The target is an outer membrane lipoprotein-sorting protein from Xanthomonadales. Its binding site is a largely hydrophobic surface of strands, helices and loops, rich in methionine and aromatic side chains.

Target sequence: MGTLNACAGLFGLAALLGASTALAGPKEDVVAAYTKAFERGAYRAEITTEVRGKPYVMQIDVKWPDHFHMKNPDTEMIILPGATWMNAGGQWMNMPMDMSKMIQAYSKPAMEEGVRGMGEVTELGLEEINGCSSQLYSYSTSGKFMGIDGASQAELAICKDNGLPVRLVSRDKKGQPQATIHYDFEADINIVPPR

The starting design is an 81-residue minibinder: MSEKLLKELKSVSEMMIKVAKENGVDAADSVEVFSEDGKVKVKLKDKDGEKTFTVNGIPFPDPILFLLSFPQITPHEIIKR

Predicted complex (target, then binder):
């Protein structure tokens, strides 16, 4: 009745030695950076993708929880509490909907789904980016993410001085570029109705 | 959650069409927003036929910026000159 416990005790001791781990790991560092960006609440993101084989650059100004300004080569949108405007075809038009509340309703669920879909995070080297010594991280994302099956390979640079994201490079499963995002937490964010 | 988001994105796109037309700006006649092969896709119909495109933007490493990059299914594909 007792002999089985002795063998389990030896394996259990080895498991206990292996369980004396540090507090935060690389995945926690990445999650913390995204969380900190959201909680800091104001920044500019410059996003470069590819459309029909050509670079496509978009700028998003964020002032959480409810101020957003989005520009791309063809369109512009300003989203404020209770008011949304779009500019397409050279004309500002008021939209009778509250997009700020829609974005707020999905932002926390999107973060939670993103964390759940994040694979093992590996530290890479350091890189100087915009005057900050930044820690590089590599990870995959996979699975059904907000109703969308997707997989990507991500490289996130986090500024060591402030723990905020600096650059995200995203590639598909085949290693082809998807997006590059540059974060600017020093930009002057001023989101007002169009004139 | 995912079906709700797609429904919301469709609703935003339909409102863009409606607002554009009310302001005399040419736009698609209808829009469908759906998921196919793990991607968000938008199907537009107008007098010239149908066109389907994949939402280009920030894929899933930054889910918050994915929501904010909604312009990928917004005026430049829906609204004509």
């Amino acid at each position: 009745m007792g002999t089985l416990n002795a063998c389990a005790g030896l394996f259990g001791l080895a498991a206990l030695l292996g369980a004396s781990t540090a507090l935060a790991g690389p995945k926690e560092d990445v999650v913390a950076a995204y969380t900190k960006a959201f909680e800091r609440g104001a920044y500019r993101a410059e996003i470069t993708t590819e459309v029909r084989g050509k670079p496509y650059v978009m700028q998003i100004d964020v002032k959480w929880p409810d101020h957003f300004h989005m520009k791309n080569p063809d369109t512009e949108m300003i989203i404020l509490p209770g008011a949304t405007w779009m500019n397409a075809g050279g004309q500002w038009m008021n939209m009778p909907m509250d997009m700020s509340k829609m974005i707020q309703a999905y932002s926390k669920p999107a973060m939670e789904e993103g964390v759940r879909g994040m694979g093992e995070v590996t530290e890479l080297g350091l890189e100087e980016i915009n005057g900050c010594s930044s820690q590089l991280y590599s990870y995959s994302t996979s699975g059904k993410f907000m109703g969308i099956d997707g997989a990507s390979q991500a490289e996130l640079a986090i500024c060591k001085d402030n723990g905020l994201p600096v650059r995200l490079v995203s590639r598909d499963k085949k290693g082809q570029p998807q997006a590059t995002i540059h974060y600017d937490f020093e930009a002057d964010i001023n989101i007002v109705p169009p004139r | 959650m995912s079906e709700k988001l797609l429904k919301e994105l469709k609703s935003v796109s339909e409102m863009m069409i409606k607002v554009a037309k009310e302001n005399g700006v040419d736009a698609a006649d209808s829009v469908e927003v759906f998921s196919e092969d793990g991607k968000v896709k938008v199907k537009l119909k107008d007098k010239d036929g149908e066109k389907t495109f994949t939402v280009n933007g920030i894929p899933f490493p930054d889910p918050i910026l994915f929501l904010l990059s909604f312009p990928q299914i917004t005026p430049h594909e829906i609204i004509k000159r």

All structures and outcomes here are computed, so they predict binding rather than measure it. Each trial makes one or more swaps in the template, the best design so far. Swaps always name binder residues, and target residues are marked as such.

## Trial 1: N56P+F60Y

Problem: How would N56P+F60Y change the interaction with the target?

Solution: It is predicted to strengthen it. Both positions lie in the loop before the binder's second helix. F60 rests on target F145, whereas Y60 lies against target Y34, G114 and M118, and its backbone hydrogen-bonds to target T141 and S152. Position 56 only grazes the target either way, though proline may stiffen the loop. A better-seated loop is a plausible explanation, but neither swap is tested alone. Both enter the template.

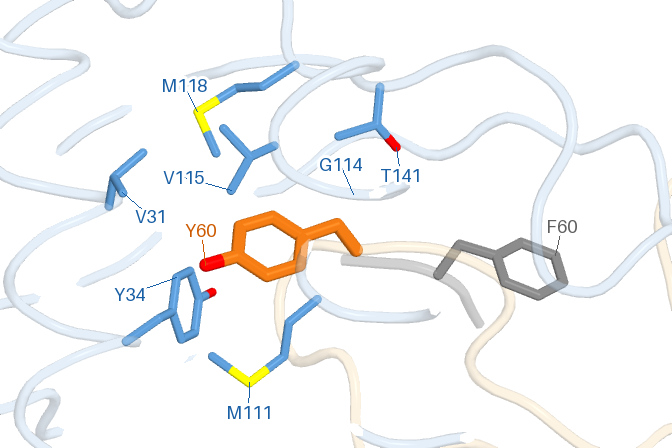
F60Y, with the old side chain in gray, the new in orange and target residues, including Y34, G114 and M118, in blue. In every panel, a dashed line is a polar contact in that particular model; the text goes by what most predictions agree on, which may be fewer bonds.

## Trial 2: Q72F+E77V

Problem: Does Q72F+E77V do anything to binding at all?

Solution: Yes, it greatly weakens predicted binding. In the second helix, Q72 hydrogen-bonds with target Y56 and K71 and contacts target M58 and M70; F72 keeps only M58. E77 touches target V51 and forms a salt bridge with target R52, while V77 finds no steady partner. The binder also shifts position. A rigid ring at 72 may fit poorly, or valine may be too short, but their effects cannot be separated. The template stays.

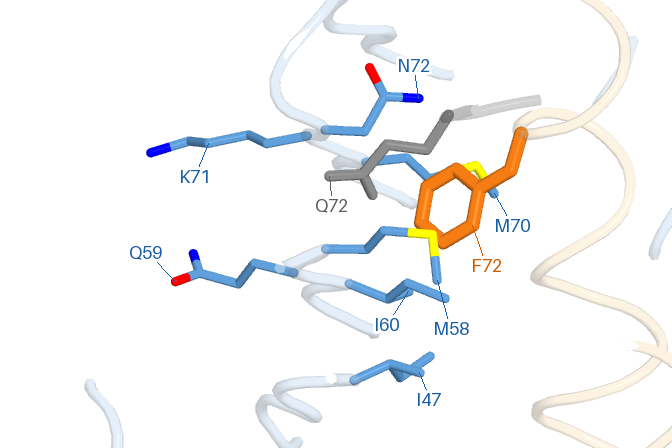
Q72F near target M58, M70 and K71.

## Trial 3: K4E

Problem: Does K4E sacrifice binding strength?

Solution: Yes, predicted strength falls. The swap reverses a charge in the first helix, yet both side chains merely brush target Y106. Elsewhere, binder K51 and E77 stop packing against target R52 and V51, respectively, while other contacts form. The local contacts do not explain the loss. K4 stays.

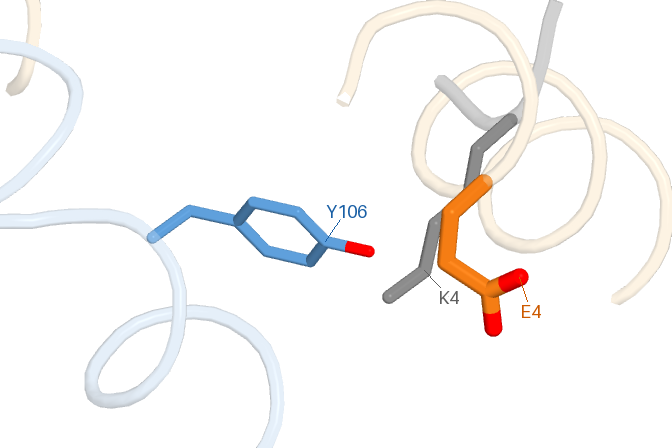
K4E beside target Y106.

## Trial 4: P75F

Problem: Is the P75F variant worth pursuing for binding?

Solution: Yes, it is predicted to bind better. P75, in the second helix, touches target M77 and M86. F75 keeps M86 and spreads over target T75, N87 and A88. The broad ring probably covers this strand surface more fully, and removing proline may also ease the helix. The template now carries N56P+F60Y+P75F.

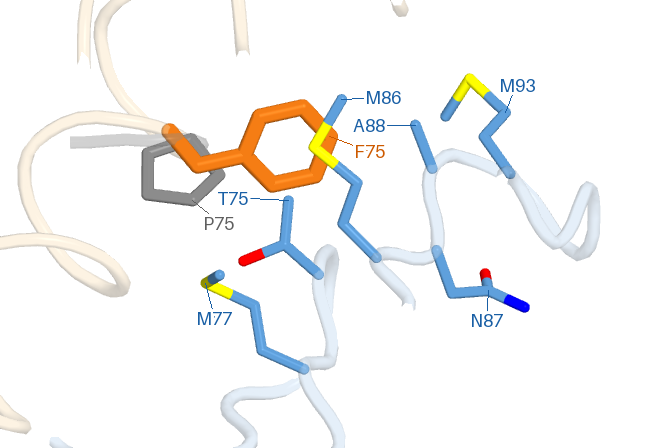
P75F near target T75, M86, N87 and A88.

## Trial 5: F66M+I79A

Problem: How would you characterise the impact of F66M+I79A on the bound state?

Solution: The modelled bound state is about as stable as before. In the second helix, F66 leans on target M146, and M66 leans on neighbouring F145 instead. Near the binder's end, trimming I79 to alanine nearly removes its contact with target A88. One hydrophobic contact seems to replace another, and the tail may contribute little. Neither swap is kept.

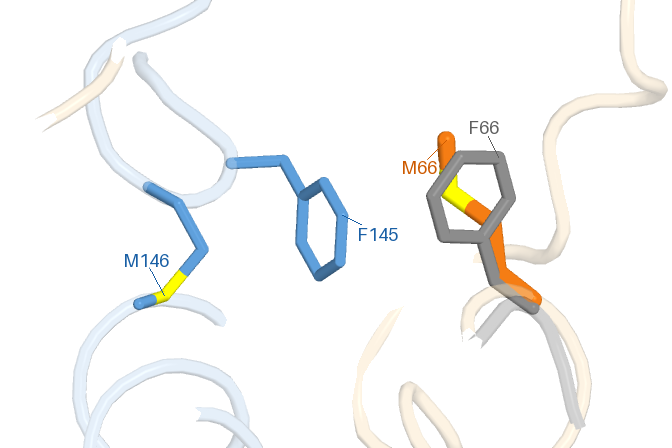
F66M beside target F145 and M146.

## Trial 6: F53L+L68Y

Problem: Does the F53L+L68Y variant retain less affinity for the target than the template?

Solution: Yes, it retains less predicted affinity. On the binder's third strand, L53 preserves the contacts of F53 with target V51 and R52. In the second helix, L68 nestles among target I60, F68, M70 and I103; Y68 loses M70 and reaches target V62. A larger, hydroxyl-bearing ring may suit this oily pocket poorly, although F53L could share the blame. Both swaps are dropped.

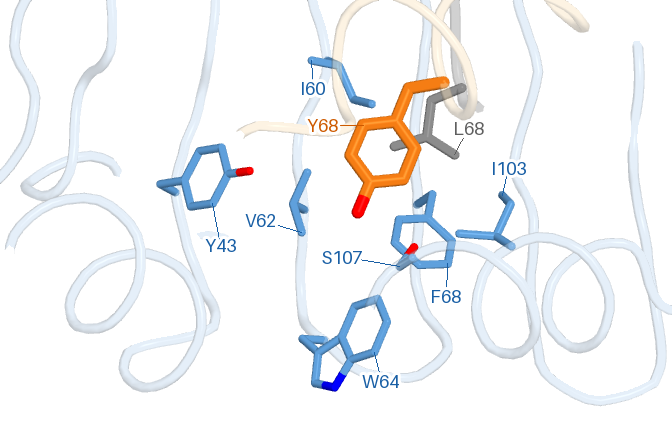
L68Y among target I60, V62, F68 and I103.

## Trial 7: M1Y

Problem: How would M1Y change the interaction with the target?

Solution: It likely wouldn't change predicted binding. The terminal M1 touches target Y106 and G147. Y1 gives up Y106 but contacts target M146 and hydrogen-bonds to its backbone. Meanwhile, binder S2 loses a hydrogen bond to target G147, so gains and losses may cancel. M1 stays.

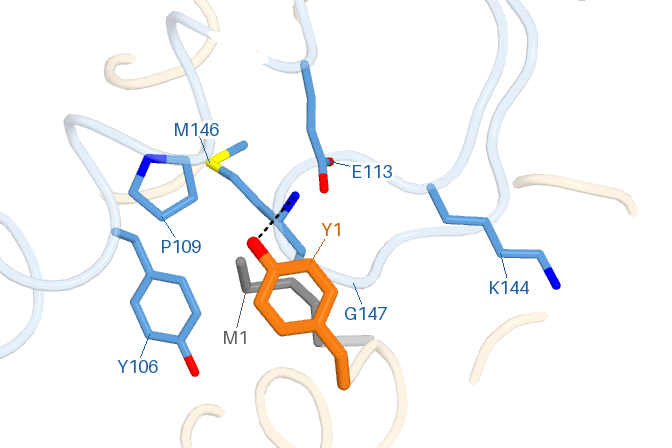
M1Y near target Y106, M146 and G147.

## Trial 8: P61F

Problem: Does P61F do anything to binding at all?

Solution: Not really, the prediction is neutral. Loop residue P61 rests on target Y34, while F61 reaches across to target strand residues including Y139, T141, A154 and L168. The wider contact brings no clear benefit, perhaps because it costs the loop proline's rigidity. P61 remains.

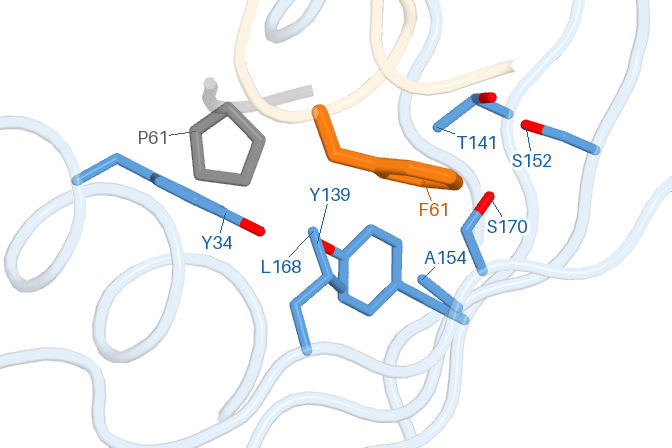
P61F near target Y34, Y139, T141 and L168.

## Trial 9: V19T

Problem: Does V19T sacrifice binding strength?

Solution: No, predicted strength is preserved. V19, in the first helix, meets target M86, M93 and M95. Threonine has a similar branched shape and keeps M86 and M95, which may be why its hydroxyl is tolerated among these methionines. The template keeps V19.

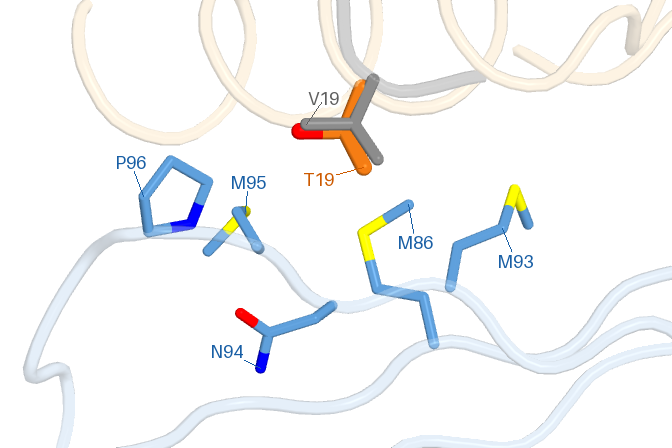
V19T beside target M86, M93 and M95.

## Trial 10: N23Y

Problem: Is the N23Y variant worth pursuing for binding?

Solution: Not for binding, which is predicted to be unchanged. N23, late in the first helix, touches target M93 and hydrogen-bonds through its backbone to target Q91. Y23 keeps both, lies against Q91 and adds a hydrogen bond to the backbone of target N94. At this edge of the site, such a bond may only replace one with water. N23 stays.

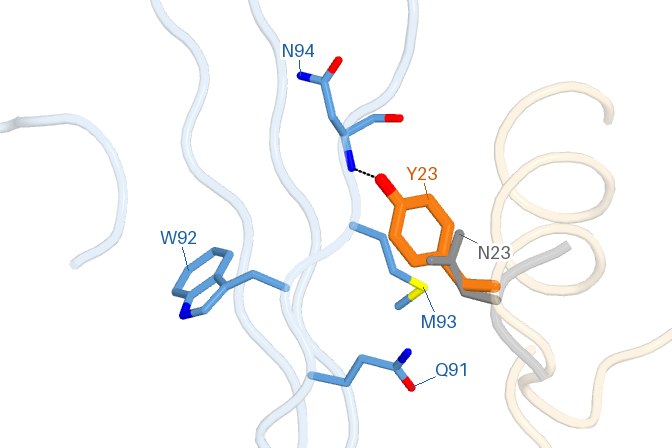
N23Y near target Q91, M93 and N94.

## Trial 11: M1L

Problem: How would you characterise the impact of M1L on the bound state?

Solution: Its computed stability is essentially unaltered. Leucine gives up methionine's contacts with target Y106 and G147 and only skims target M146. Together with M1Y, this suggests that the first side chain contributes little. The swap is not kept.

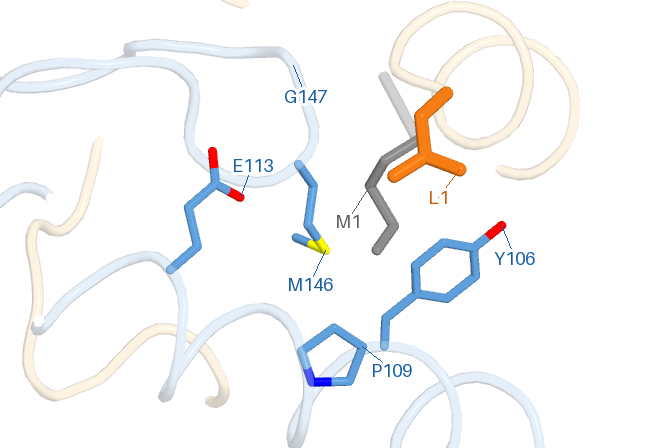
M1L near target Y106, M146 and G147.

## Trial 12: A20L+P61L

Problem: Does the A20L+P61L variant retain less affinity than the template?

Solution: No, its predicted affinity is about the same. In the first helix, L20 reaches target M93, which alanine hardly touches. L61 keeps target Y34 and adds target G114, V115 and M118. However, binder V25 loses target M93 and binder Y60 loses target V115, so the leucines may largely take over surface that is already covered. The template stays.

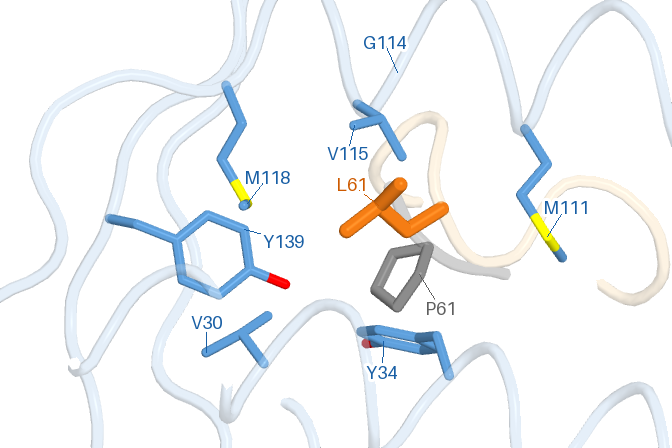
P61L near target Y34, G114, V115 and M118.

## Trial 13: V19A+E77M

Problem: How would V19A+E77M change the interaction with the target?

Solution: The prediction shows little change. A19 barely reaches the target methionines that valine contacts. M77 cannot form the salt bridge with target R52, but its long side chain lies against both R52 and target V51. The bridge therefore looks dispensable here, and its loss alone is unlikely to explain trial 2. Neither swap is carried forward.

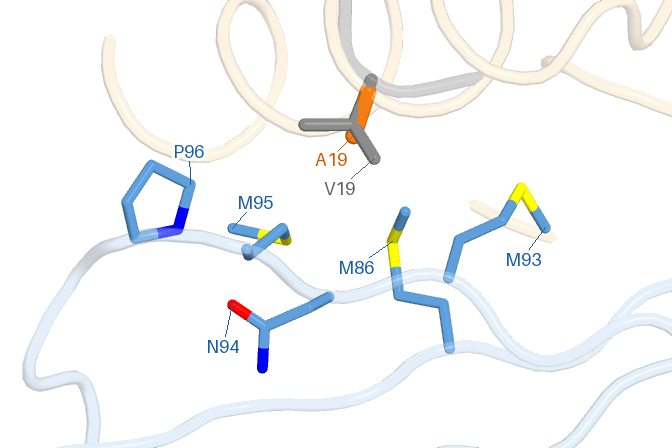
V19A near target M86, M93 and M95.

## Trial 14: V12I+Q72L

Problem: Does V12I+Q72L do anything to binding at all?

Solution: Not really, it is modelled as neutral. In the first helix, I12 meets the same target M97, M99 and M102 as valine. L72 loses glutamine's hydrogen bonds with target Y56 and T75, but stays against target M58, M70 and K71 and adds packing on target T75 and E76. Set beside trial 2, this suggests that fit matters more than polarity at 72, though both trials include a second swap. The template is unchanged.

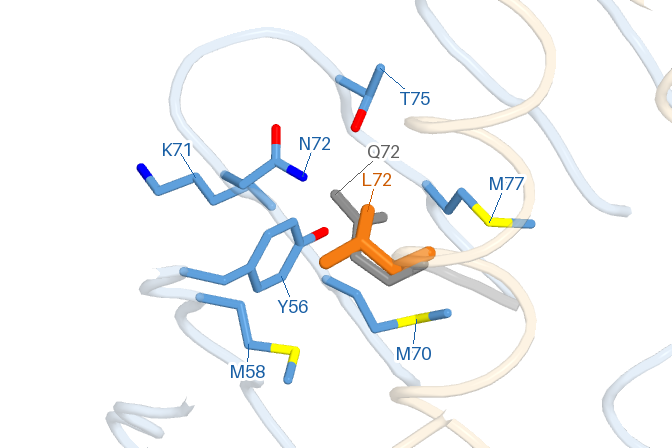
Q72L near target M58, M70, K71 and T75.

## Trial 15: M15I

Problem: Does M15I sacrifice binding strength?

Solution: No, strength is expected to hold. Both side chains reach from the first helix to target M95, P96 and M97. This nonpolar patch seems to accept a branched side chain as readily as a flexible one. M15 stays.

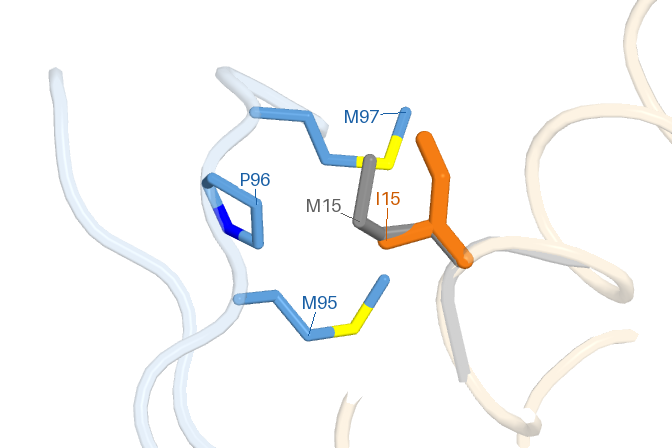
M15I against target M95, P96 and M97.

## Trial 16: S69I

Problem: Is the S69I variant worth pursuing for binding?

Solution: Not on this prediction, which leaves binding about level. S69, in the second helix, touches target M58, and isoleucine adds target I47. Nearby, binder L65 loses target Y183 and binder L67 loses target Y106, which may offset the added hydrophobic contact. S69 remains.

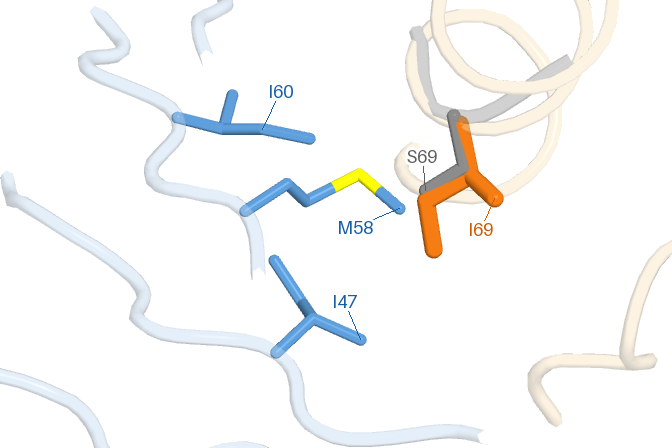
S69I near target I47 and M58.

## What the target wants

The best design is the template from trial 4, carrying N56P+F60Y+P75F. Its interface is modelled with confidence, and it is predicted to bind far better than the starting design.

Final sequence: MSEKLLKELKSVSEMMIKVAKENGVDAADSVEVFSEDGKVKVKLKDKDGEKTFTVPGIPYPDPILFLLSFPQITFHEIIKR

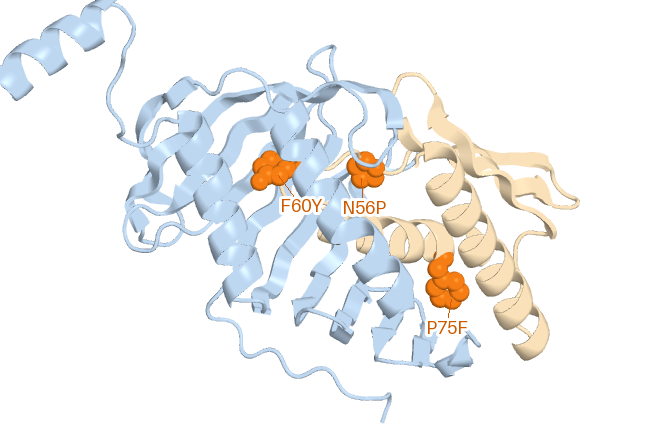
The final complex, with the target in pale blue, the binder in pale orange and side chains that differ from the start as orange spheres.

The predictions favor a hydrophobic second helix at the heart of the interface. Binder I64, L65, L67 and L68 cover target residues including F38, I47, I60, F68 and I103, although only 68 is varied. An aromatic F75 suits the surface around target M86 and A88. In the preceding loop, P56 and Y60 are favored as a pair, with the tyrosine against target G114, V115 and M118, while binder D62 hydrogen-bonds to target Y43 and Y183. Along the first helix, nonpolar V12, M15, M16 and V19 meet the target's methionines, and 12, 15 and 19 tolerate modest changes.

The predictions also favor keeping lysine over glutamate at 4, for reasons that remain unclear, and side chains that maintain packing at 72 (glutamine or leucine) and 77 (glutamate or methionine). Larger side chains at 1, 20, 23, 61 and 69 bring no clear computed gain. The swaps to avoid are K4E, F53L+L68Y and, above all, Q72F+E77V.